Scientist: The target is UPF0235 protein AZOSEA09540, from Pseudomonadota: MDWLREAADGSLVLSLHVQPGAKKTEFVGPHGEAMKLRLAAPPVDGKANAALTVFLAAFCGVGRSAVSLLSGETSRAKRVRIEGAGSEALARLRALG

The starting antibody Fv, numbered sequentially along its heavy (H:) and light (L:) chains, is: VH: QVQLQESGPGLVKPSETLSLTCTVSGFTSDYAAWHWVRQAPGKGLEWLGVILNNEKTWYNTPFTSRLTISVDTSKNQFSLKLSSVTAADTAVYYCARTGPGGSSHWGQGTLVTVSS VL: EIVLTQSPDFQSVTPKEKVTITCRASQSVETMLHWYQQKPDQSPKLLIKHTKTLQSGIPSRFSGSGSGTDFTLTINSLEAEDAATYYCQQTLYDTVTFGQGTKLEIK

Modelled complex:
């Protein structure tokens, strides 16, 4: 249950296990200490990371510049920071388990 | 444009409770983090704790038994209560906000002296 | 608890020289490491957010670098107005930590 953190600076920090090459982008469910996410993007780091950013920004209702990779640019295990996500976005994320 | 101002008594007796209020102008309903930080004379910055708009709080470990941070959104204020103070709690107390777009706003600070 | 250790504690510097201040974290803070400047009798001012992002209104002679546990604040050509105490801060975890501070004075 530690895949979603509220950081002391007011941002959200997500630990994701990202599986590119899917037909549809969707959260799958908890996977160890991460949240598994299938990603409709080729398994090419730049394209996968860009698609992930777009998806998370839309899911949280924030601009794309509010979503940043903290780590895992070339790894399936990624940590992502989201700034400016409101209470509704937080509730949607927490509902995923 | 967010502005923060600390208010409260400048002198508190040992064993009593230090109570401060931070008044926020330009406050928004957006998700933000509201901090208290202090600085003893001639010393470095010491983070005390934070409260989020959803009232979730984290306190620095040495203060968990003595510190309460709360928010009153109807007054655009958040507050600090630090119980059982000693001379070691003499410091300038700052309130600060971090919020969307990575903004960081600090109050001017208020000196609180703990003395008999 | 995450401890941030700055080096040096104090430095007396000549104007126009390059100044380097380091911050070492006891465990990784990834890139959520920030730098503050505090002049006497003033509130701290955020200089650099997230390791390297220079804040609006901060002169370009300030820069930041690093990741994980080792971070650096650089002042490329020191000016007299840069005499201040500098703090690093981490915000990755559910507690916030400041370094002990680095005081710069003008020779």
């Amino acid at each position: 249950m530690d895949w979603l953190r509220e950081a002391a600076d007011g941002s959200l920090v997500l630990s994701l296990h990202v599986q590119p090459g899917a037909k549809k982008t969707e959260f799958v469910g908890p996977h160890g200490e991460a949240m598994k996410l299938r990603l409709a993007a080729p398994p090419v780091d730049g394209k996968a990371n860009a698609a992930l950013t777009v998806f998370l920004a839309a899911f949280c209702g924030v601009g794309r510049s509010a979503v940043s990779l903290l780590s895992g640019e070339t790894s399936r295990a990624k940590r992502v920071r989201i700034e400016g996500a409101g209470s509704e976005a937080l509730a949607r994320l927490r509902a995923l388990g | 444009q967010v502005q923060l101002q600390e208010s409260g008594p400048g002198l508190v007796k040992p064993s009593e409770t230090l109570s401060l209020t931070c008044t926020v102008s330009g406050f928004t309903s957006d998700y933000a983090a509201w901090h208290w930080v202090r600085q003893a004379p001639g010393k470095g910055l010491e983070w005390l704790g934070v409260i989020l708009n959803n009232e979730k709080t984290w306190y620095n470990t040495p203060f968990t038994s003595r510190l309460t941070i709360s928010v009153d959104t109807s007054k655009n204020q958040f507050s600090l209560k630090l119980s059982s103070v000693t001379a070691a709690d003499t410091a300038v107390y700052y309130c600060a906000r971090t919020g969307p777009g990575g903004s960081s706003h600090w109050g001017q600070g208020t000196l609180v002296t703990v003395s008999s | 608890e995450i401890v941030l250790t700055q080096s040096p504690d104090f430095q007396s510097v000549t104007p126009k020289e390059k100044v380097t201040i380091t911050c070492r974290a006891s465990q990784s803070v990834e890139t959520m490491l920030h730098w503050y400047q505090q002049k006497p009798d003033q509130s701290p001012k955020l200089l650099i957010k997230h390791t390297k992002t220079l804040q609006s209104g901060i002169p370009s002679r300030f820069s930041g670098s690093g990741s994980g546990t080792d971070f650096t604040l650089t002042i490329n050509s020191l000016e007299a107005e840069d005499a201040a105490t500098y703090y690093c801060q981490q915000t990755l975890y559910d507690t916030v930590t400041f370094g002990q501070g680095t005081k710069l004075e003008i020779k």

All structures and binding outcomes here are computed rather than measured.

Could H:leucine 52 to serine boost the binder's affinity for the target?

Colleague: No, it is predicted to reduce binding. H:Leu52, in CDR-H2, rests against target Glu6, and with serine the complex cannot be placed reliably. Serine may be too small to cover that surface. The starting design remains the running best.

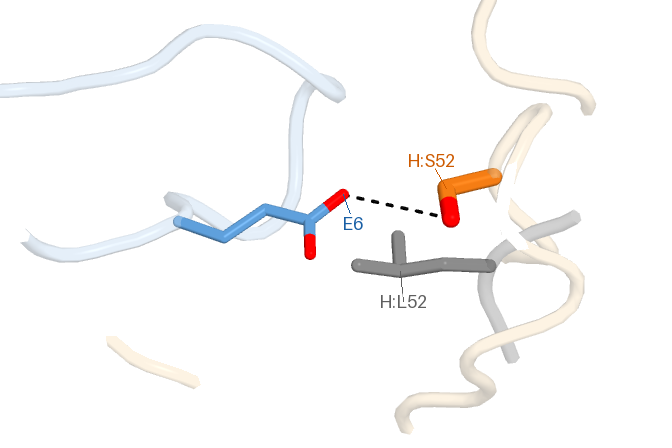
H:leucine 52 to serine beside target Glu6, with the old side chain gray, the new one orange and target residues blue. Each close-up shows one of several predicted models, with close polar atoms joined by dashes; a bond that most other predictions lack is treated as absent in the text.

Scientist: Is binding gained or reduced with L:glutamate 30 to tryptophan plus L:tyrosine 93 to glutamate?

Colleague: Neither; predicted binding is about unchanged, so neither is kept. In CDR-L1, L:Trp30 gives up a salt bridge to target Arg79 and lies against that arginine and Leu70. In CDR-L3, L:Glu93 gains a salt bridge to target Arg5 and a backbone hydrogen bond with Ala8, while L:His50 picks up target Glu83. The gains and the loss may cancel.

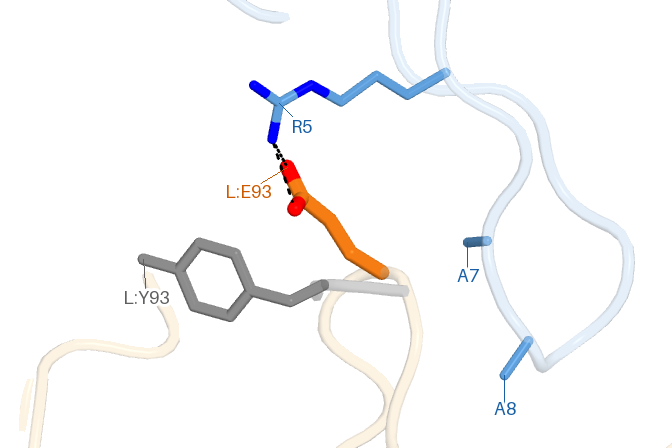
L:tyrosine 93 to glutamate, with target Arg5, Ala7 and Ala8.

Scientist: Is L:tyrosine 93 to phenylalanine expected to enhance or reduce affinity?

Colleague: It is expected to enhance it, and this candidate becomes the running best. L:Tyr93 only grazes target Arg5 and Ala8, whereas L:Phe93 forms a backbone-to-backbone hydrogen bond with Ala8. Losing the hydroxyl may help the loop settle, though the previous candidate makes the same bond without a net gain.

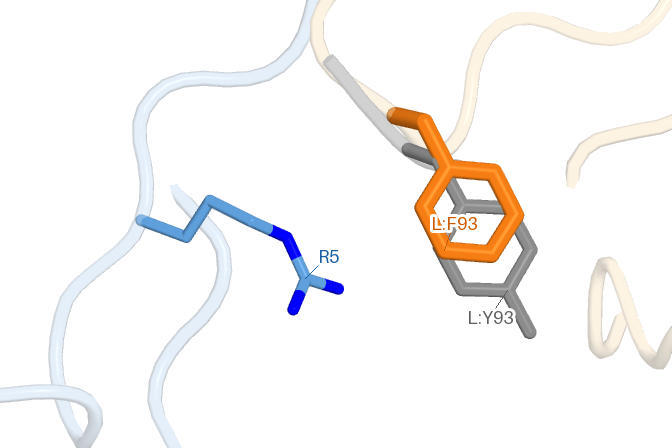
L:tyrosine 93 to phenylalanine, near target Arg5.

Scientist: Could H:alanine 33 to methionine strengthen binding?

Colleague: Yes, predicted binding improves, and the mutation is carried forward. H:Ala33, in CDR-H1, touches target Asp9; the longer, flexible methionine lies along Glu6, Ala7 and Ala8, plausibly covering that stretch better. H:His35 gains a hydrogen bond to the target's Ala8 backbone, and H:Tyr31 moves from target Ala85 and Gly86 to helical Ser87 and Leu90. H:Asn54 loses its hydrogen bond to target Glu6.

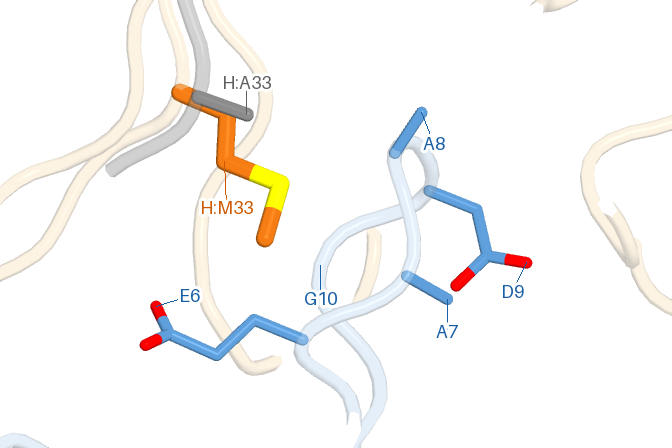
H:alanine 33 to methionine, with the old binder laid onto the new pose beside target Glu6 through Gly10.

Scientist: Is binding gained or reduced with H:threonine 98 to glutamine?

Colleague: Greatly reduced in the prediction, so threonine stays. H:Thr98, in CDR-H3, sits against Asp9 in a target loop, and the glutamine candidate has no dependable binding arrangement. That spot may lack room for a longer side chain.

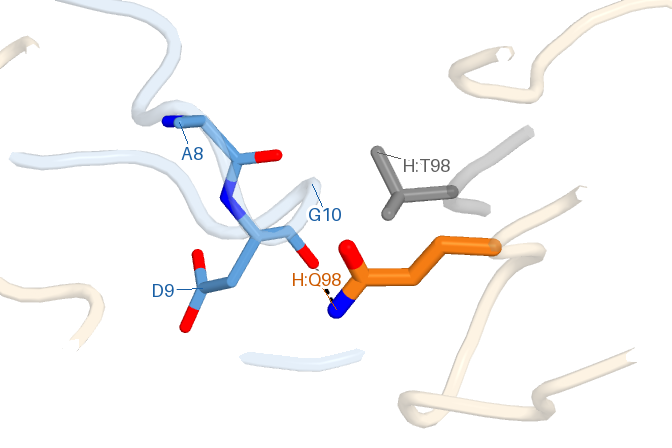
H:threonine 98 to glutamine, with target Ala8, Asp9 and Gly10.

Scientist: Should we expect L:methionine 32 to valine to enhance or reduce affinity?

Colleague: It is expected to reduce it sharply, and is dropped. L:Met32, in CDR-L1, spans Val13, Leu70 and Arg81 on the target's strands. Valine yields no trustworthy complex. It is also hydrophobic, but probably too short to reach across this patch.

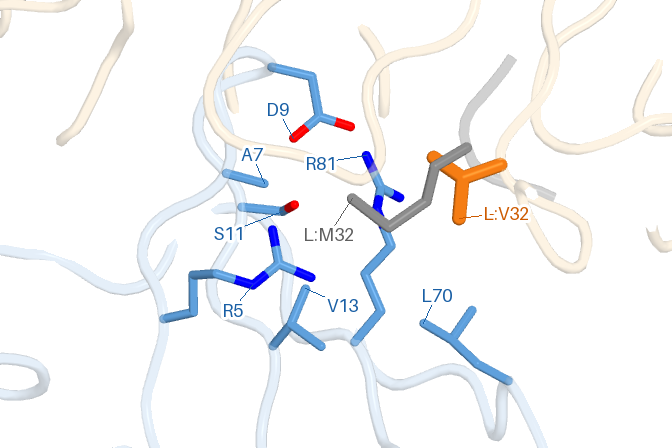
L:methionine 32 to valine, with target residues including Val13, Leu70 and Arg81.

Scientist: Could H:tyrosine 31 to aspartate, together with L:leucine 92 to methionine, boost binding?

Colleague: No, modelled binding falls far below the running best. H:Tyr31 hydrogen-bonds to target Glu6 and leans on Ser87 and Leu90, while the L:Leu92 backbone hydrogen-bonds to target Arg5. The candidate's placement is uncertain. Aspartate removes the ring and could repel Glu6, but either mutation might be responsible.

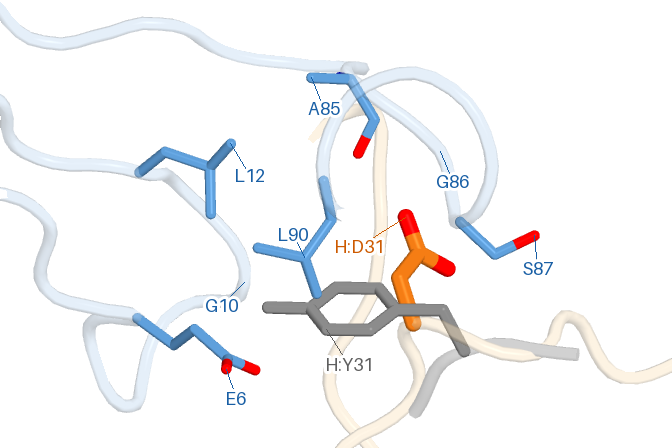
H:tyrosine 31 to aspartate, laid onto the earlier design's pose, with target residues including Glu6, Ser87 and Leu90.

Scientist: Is binding gained or reduced with L:leucine 92 to phenylalanine alone?

Colleague: Heavily reduced, by prediction, so leucine stays. L:Leu92, in CDR-L3, holds target Arg5 through its backbone, which phenylalanine could also do, yet no convincing complex emerges. The rigid ring may fit poorly here, though the contacts do not establish that.

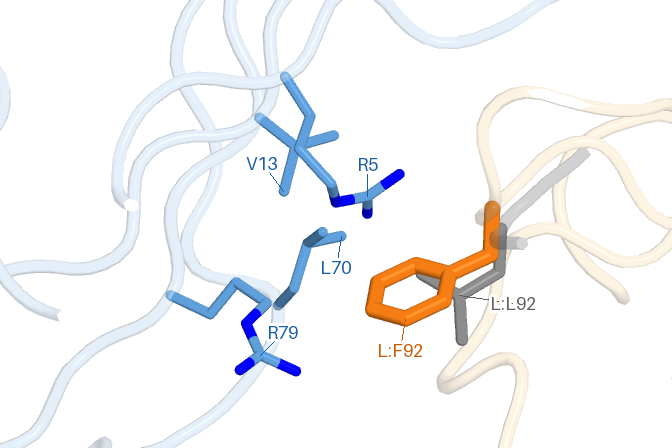
L:leucine 92 to phenylalanine, with target Arg5, Val13, Leu70 and Arg79.

Scientist: Is H:methionine 33 to proline expected to be affinity-enhancing or affinity-reducing?

Colleague: Expected to be reducing, so methionine is retained. Proline touches target Asp9 and Gly10 instead of Glu6 through Ala8. H:Tyr31 leaves the target helix, and H:Pro100 loses its backbone hydrogen bond with target Gly84. New contacts from H:Trp58 to target Ala7 and Ala8 apparently do not compensate. Like alanine, proline seems to lack the reach.

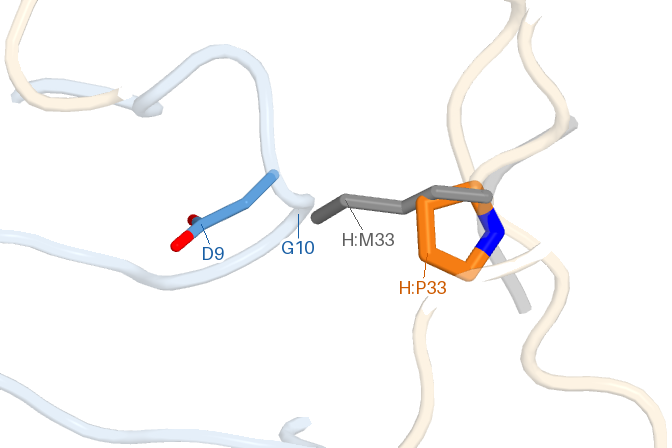
H:methionine 33 to proline, with the old binder laid onto the new pose beside target Asp9 and Gly10.

Scientist: Could L:aspartate 94 to serine raise affinity?

Colleague: No, predicted binding stays about level, and the running best stands. L:Asp94 only brushes target Arg5, and serine makes no lasting contact, so there may be little to lose. L:His34 also loses a hydrogen bond to target Asp9, at no evident cost.

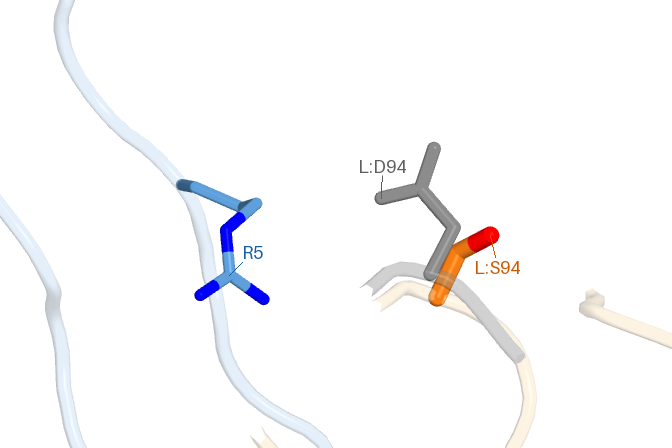
L:aspartate 94 to serine, near target Arg5.

Scientist: Is binding gained or reduced with L:histidine 50 to glutamine?

Colleague: Predicted binding is much reduced, so histidine stays. L:His50, in CDR-L2, nestles against target Asp9, Arg81 and Glu83 and hydrogen-bonds to Arg81. With glutamine, the binding geometry is unresolved. Glutamine can form hydrogen bonds too, which suggests that the flat ring's fit matters.

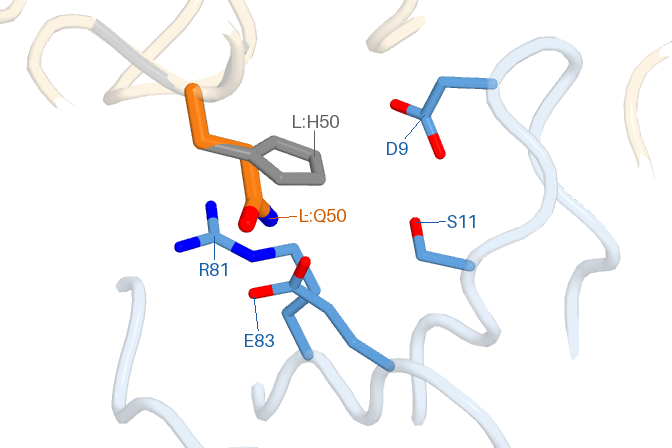
L:histidine 50 to glutamine, laid onto the earlier design's pose, with target Asp9, Ser11, Arg81 and Glu83.

Scientist: Are H:glycine 102 to proline and L:leucine 92 to alanine together expected to enhance or reduce affinity?

Colleague: They are expected to reduce it severely, and both are discarded. H:Gly102 skims target Asp9 and the L:Leu92 backbone bonds to target Arg5, but the candidate cannot be positioned with confidence. Proline might distort CDR-H3, or alanine might leave CDR-L3 less supported; their effects cannot be separated.

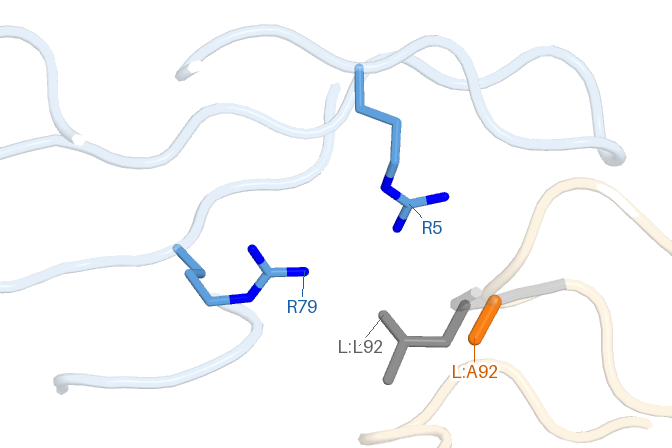
L:leucine 92 to alanine, with target Arg5 and Arg79.

Scientist: Could H:glycine 101 to glutamate boost binding?

Colleague: Yes, it is predicted to, making this the running best. Both residues at this CDR-H3 position make only glancing contact with target Gly84, and L:His34 loses its hydrogen bond to target Asp9. The contacts do not explain the improvement.

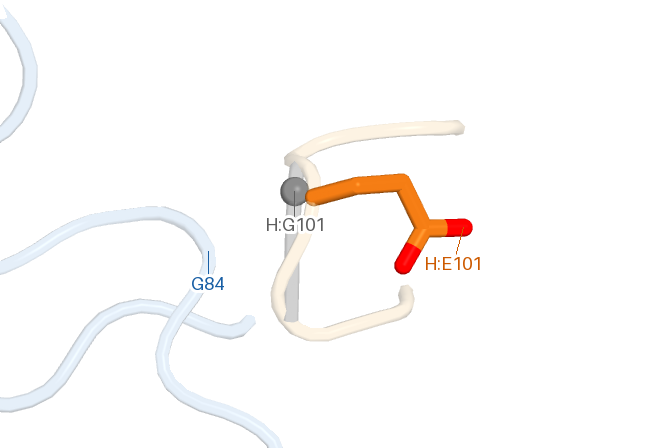
H:glycine 101 to glutamate, near target Gly84.

Scientist: Is binding gained or reduced with L:threonine 31 to serine plus L:methionine 32 to threonine?

Colleague: Reduced by a wide margin in the prediction, so neither is kept. L:Ser31 preserves the hydrogen bond to target Arg81. L:Thr32, however, loses target Val13 and Leu70 and scarcely reaches Asp9 and Arg81, while L:His50 loses its bond to that arginine. Given the valine result, shortening L:Met32 is the likelier cause.

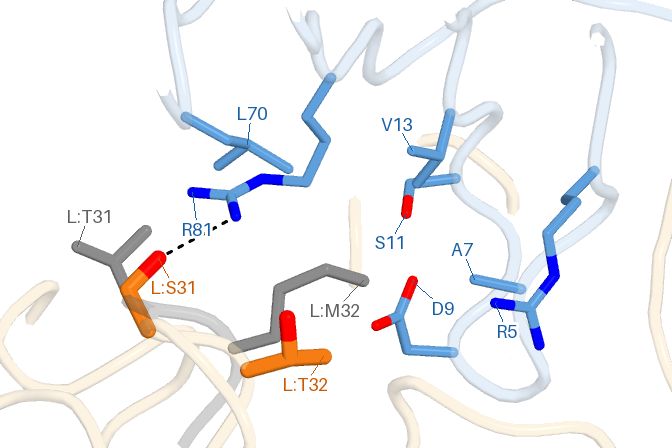
L:methionine 32 to threonine and L:threonine 31 to serine, with target residues including Val13, Leu70 and Arg81.

Scientist: Is L:leucine 92 to tyrosine expected to enhance or reduce affinity?

Colleague: A large reduction is expected, so leucine remains. L:Tyr92 keeps the backbone bond to target Arg5 and adds packing and a hydrogen bond with Arg79. The heavy chain gains contacts too, including a salt bridge from H:Lys56 to target Glu6. But H:His35 loses target Ala8, and H:Tyr31 loses target Ser87. As with phenylalanine, accommodating a ring may disturb the wider interface.

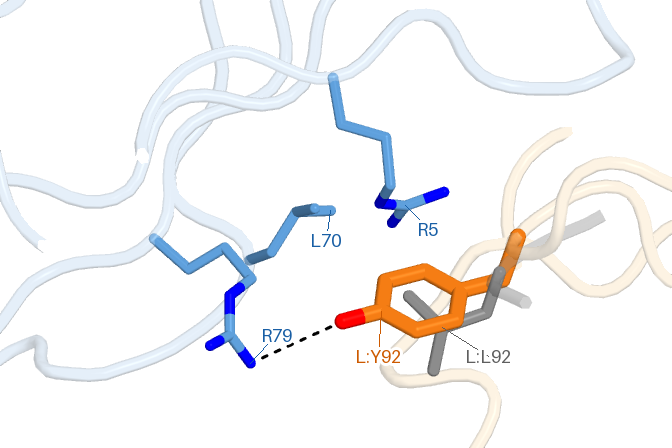
L:leucine 92 to tyrosine, with target Arg5, Leu70 and Arg79.

Scientist: Could H:leucine 52 to tyrosine improve affinity?

Colleague: No, computed binding stays about level, and the mutation is not adopted. H:Leu52 now has only slight contact with target Glu6. Tyrosine presses against it and hydrogen-bonds to the target backbone at Glu6 and Ala8. Those bonds may merely repay the cost of displacing water.

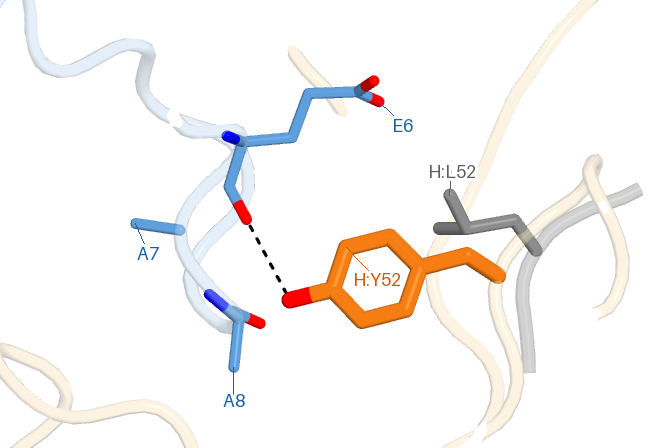
H:leucine 52 to tyrosine, with target Glu6, Ala7 and Ala8.

Scientist: Is binding gained or reduced with H:tryptophan 58 to arginine plus L:glutamate 30 to methionine?

Colleague: Gained, according to the prediction, and both enter the running best. H:Trp58, in CDR-H2, has no stable target contact at this stage, whereas arginine hydrogen-bonds to the target's Glu6 backbone. L:Met30 keeps contact with target Leu70 and replaces the salt bridge to Arg79 with packing, which suits a flexible nonpolar chain. Either mutation, or both, could supply the gain.

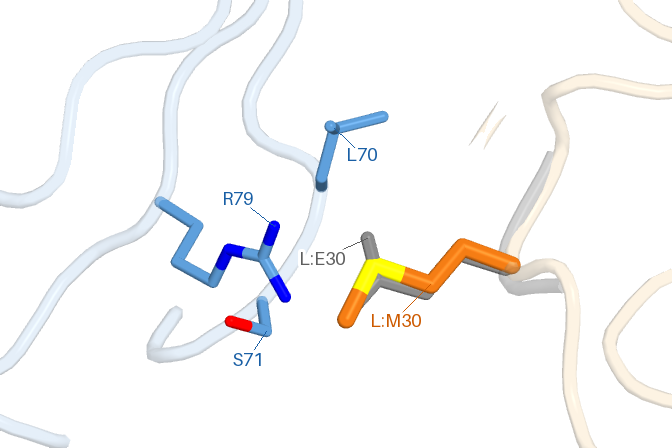
L:glutamate 30 to methionine, with target Leu70, Ser71 and Arg79.

Scientist: Is L:leucine 92 to glutamate expected to be affinity-enhancing or affinity-reducing?

Colleague: Expected to be neither, so leucine is kept. L:Leu92 now hardly meets target Arg5 and Arg79. Glutamate forms salt bridges with both and a backbone hydrogen bond to Arg5, but L:Met32 loses target Val13. That loss, or the cost of stripping water from the charges, may offset the new bonds.

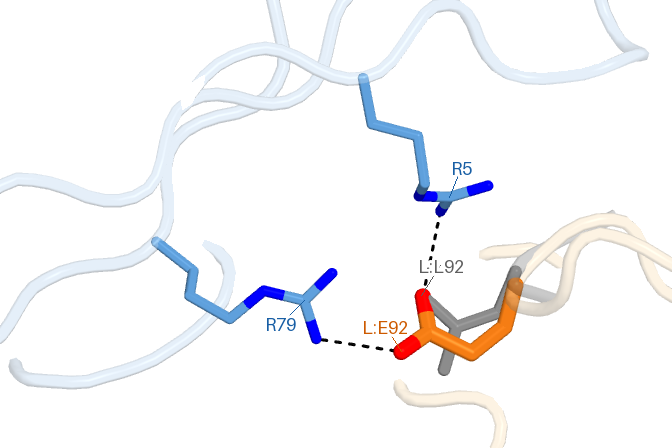
L:leucine 92 to glutamate, with target Arg5 and Arg79.

Scientist: Which design is best overall?

Colleague: The one carrying H:Met33, H:Arg58, H:Glu101, L:Met30 and L:Phe93. It is predicted to bind far better than the start, with a confidently modelled interface. Its sequence is: VH: QVQLQESGPGLVKPSETLSLTCTVSGFTSDYAMWHWVRQAPGKGLEWLGVILNNEKTRYNTPFTSRLTISVDTSKNQFSLKLSSVTAADTAVYYCARTGPEGSSHWGQGTLVTVSS VL: EIVLTQSPDFQSVTPKEKVTITCRASQSVMTMLHWYQQKPDQSPKLLIKHTKTLQSGIPSRFSGSGSGTDFTLTINSLEAEDAATYYCQQTLFDTVTFGQGTKLEIK

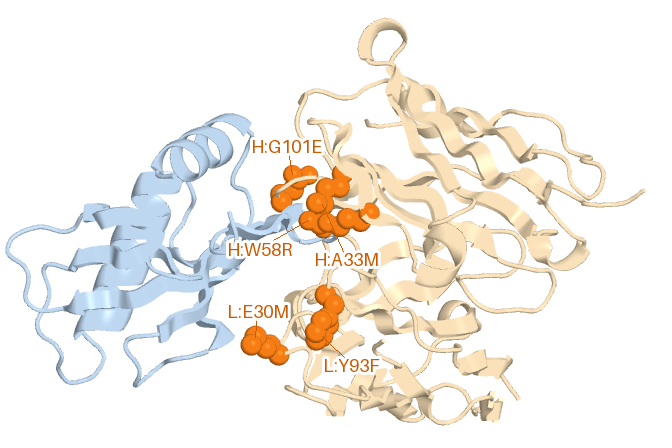
The whole final complex, with the target pale blue, the binder pale orange and side chains that differ from the start as orange spheres.

Scientist: What does this target want from a binder?

Colleague: The predictions favor long, flexible nonpolar side chains on two patches: H:Met33 along target Glu6 through Ala8, and L:Met32 across target Val13, Leu70 and Arg81. They also favor the L:His50 ring against target Arg81 and Glu83, and compact H:Thr98 beside target Asp9. H:Tyr31 covers the target helix, while H:His35, H:Pro100 and L:Thr91 hydrogen-bond to target Ala8, Gly84 and Asp9, respectively.

Around that core, they favor L:Phe93 and H:Glu101, for less certain reasons, and H:Arg58 with L:Met30 as a pair. They argue against shortening H:Met33 or L:Met32, serine in place of H:Leu52, glutamine in place of H:Thr98 or L:His50, and aromatic replacements for L:Leu92. Extra hydrogen bonds or salt bridges do not reliably improve predicted binding, particularly when existing packing is lost.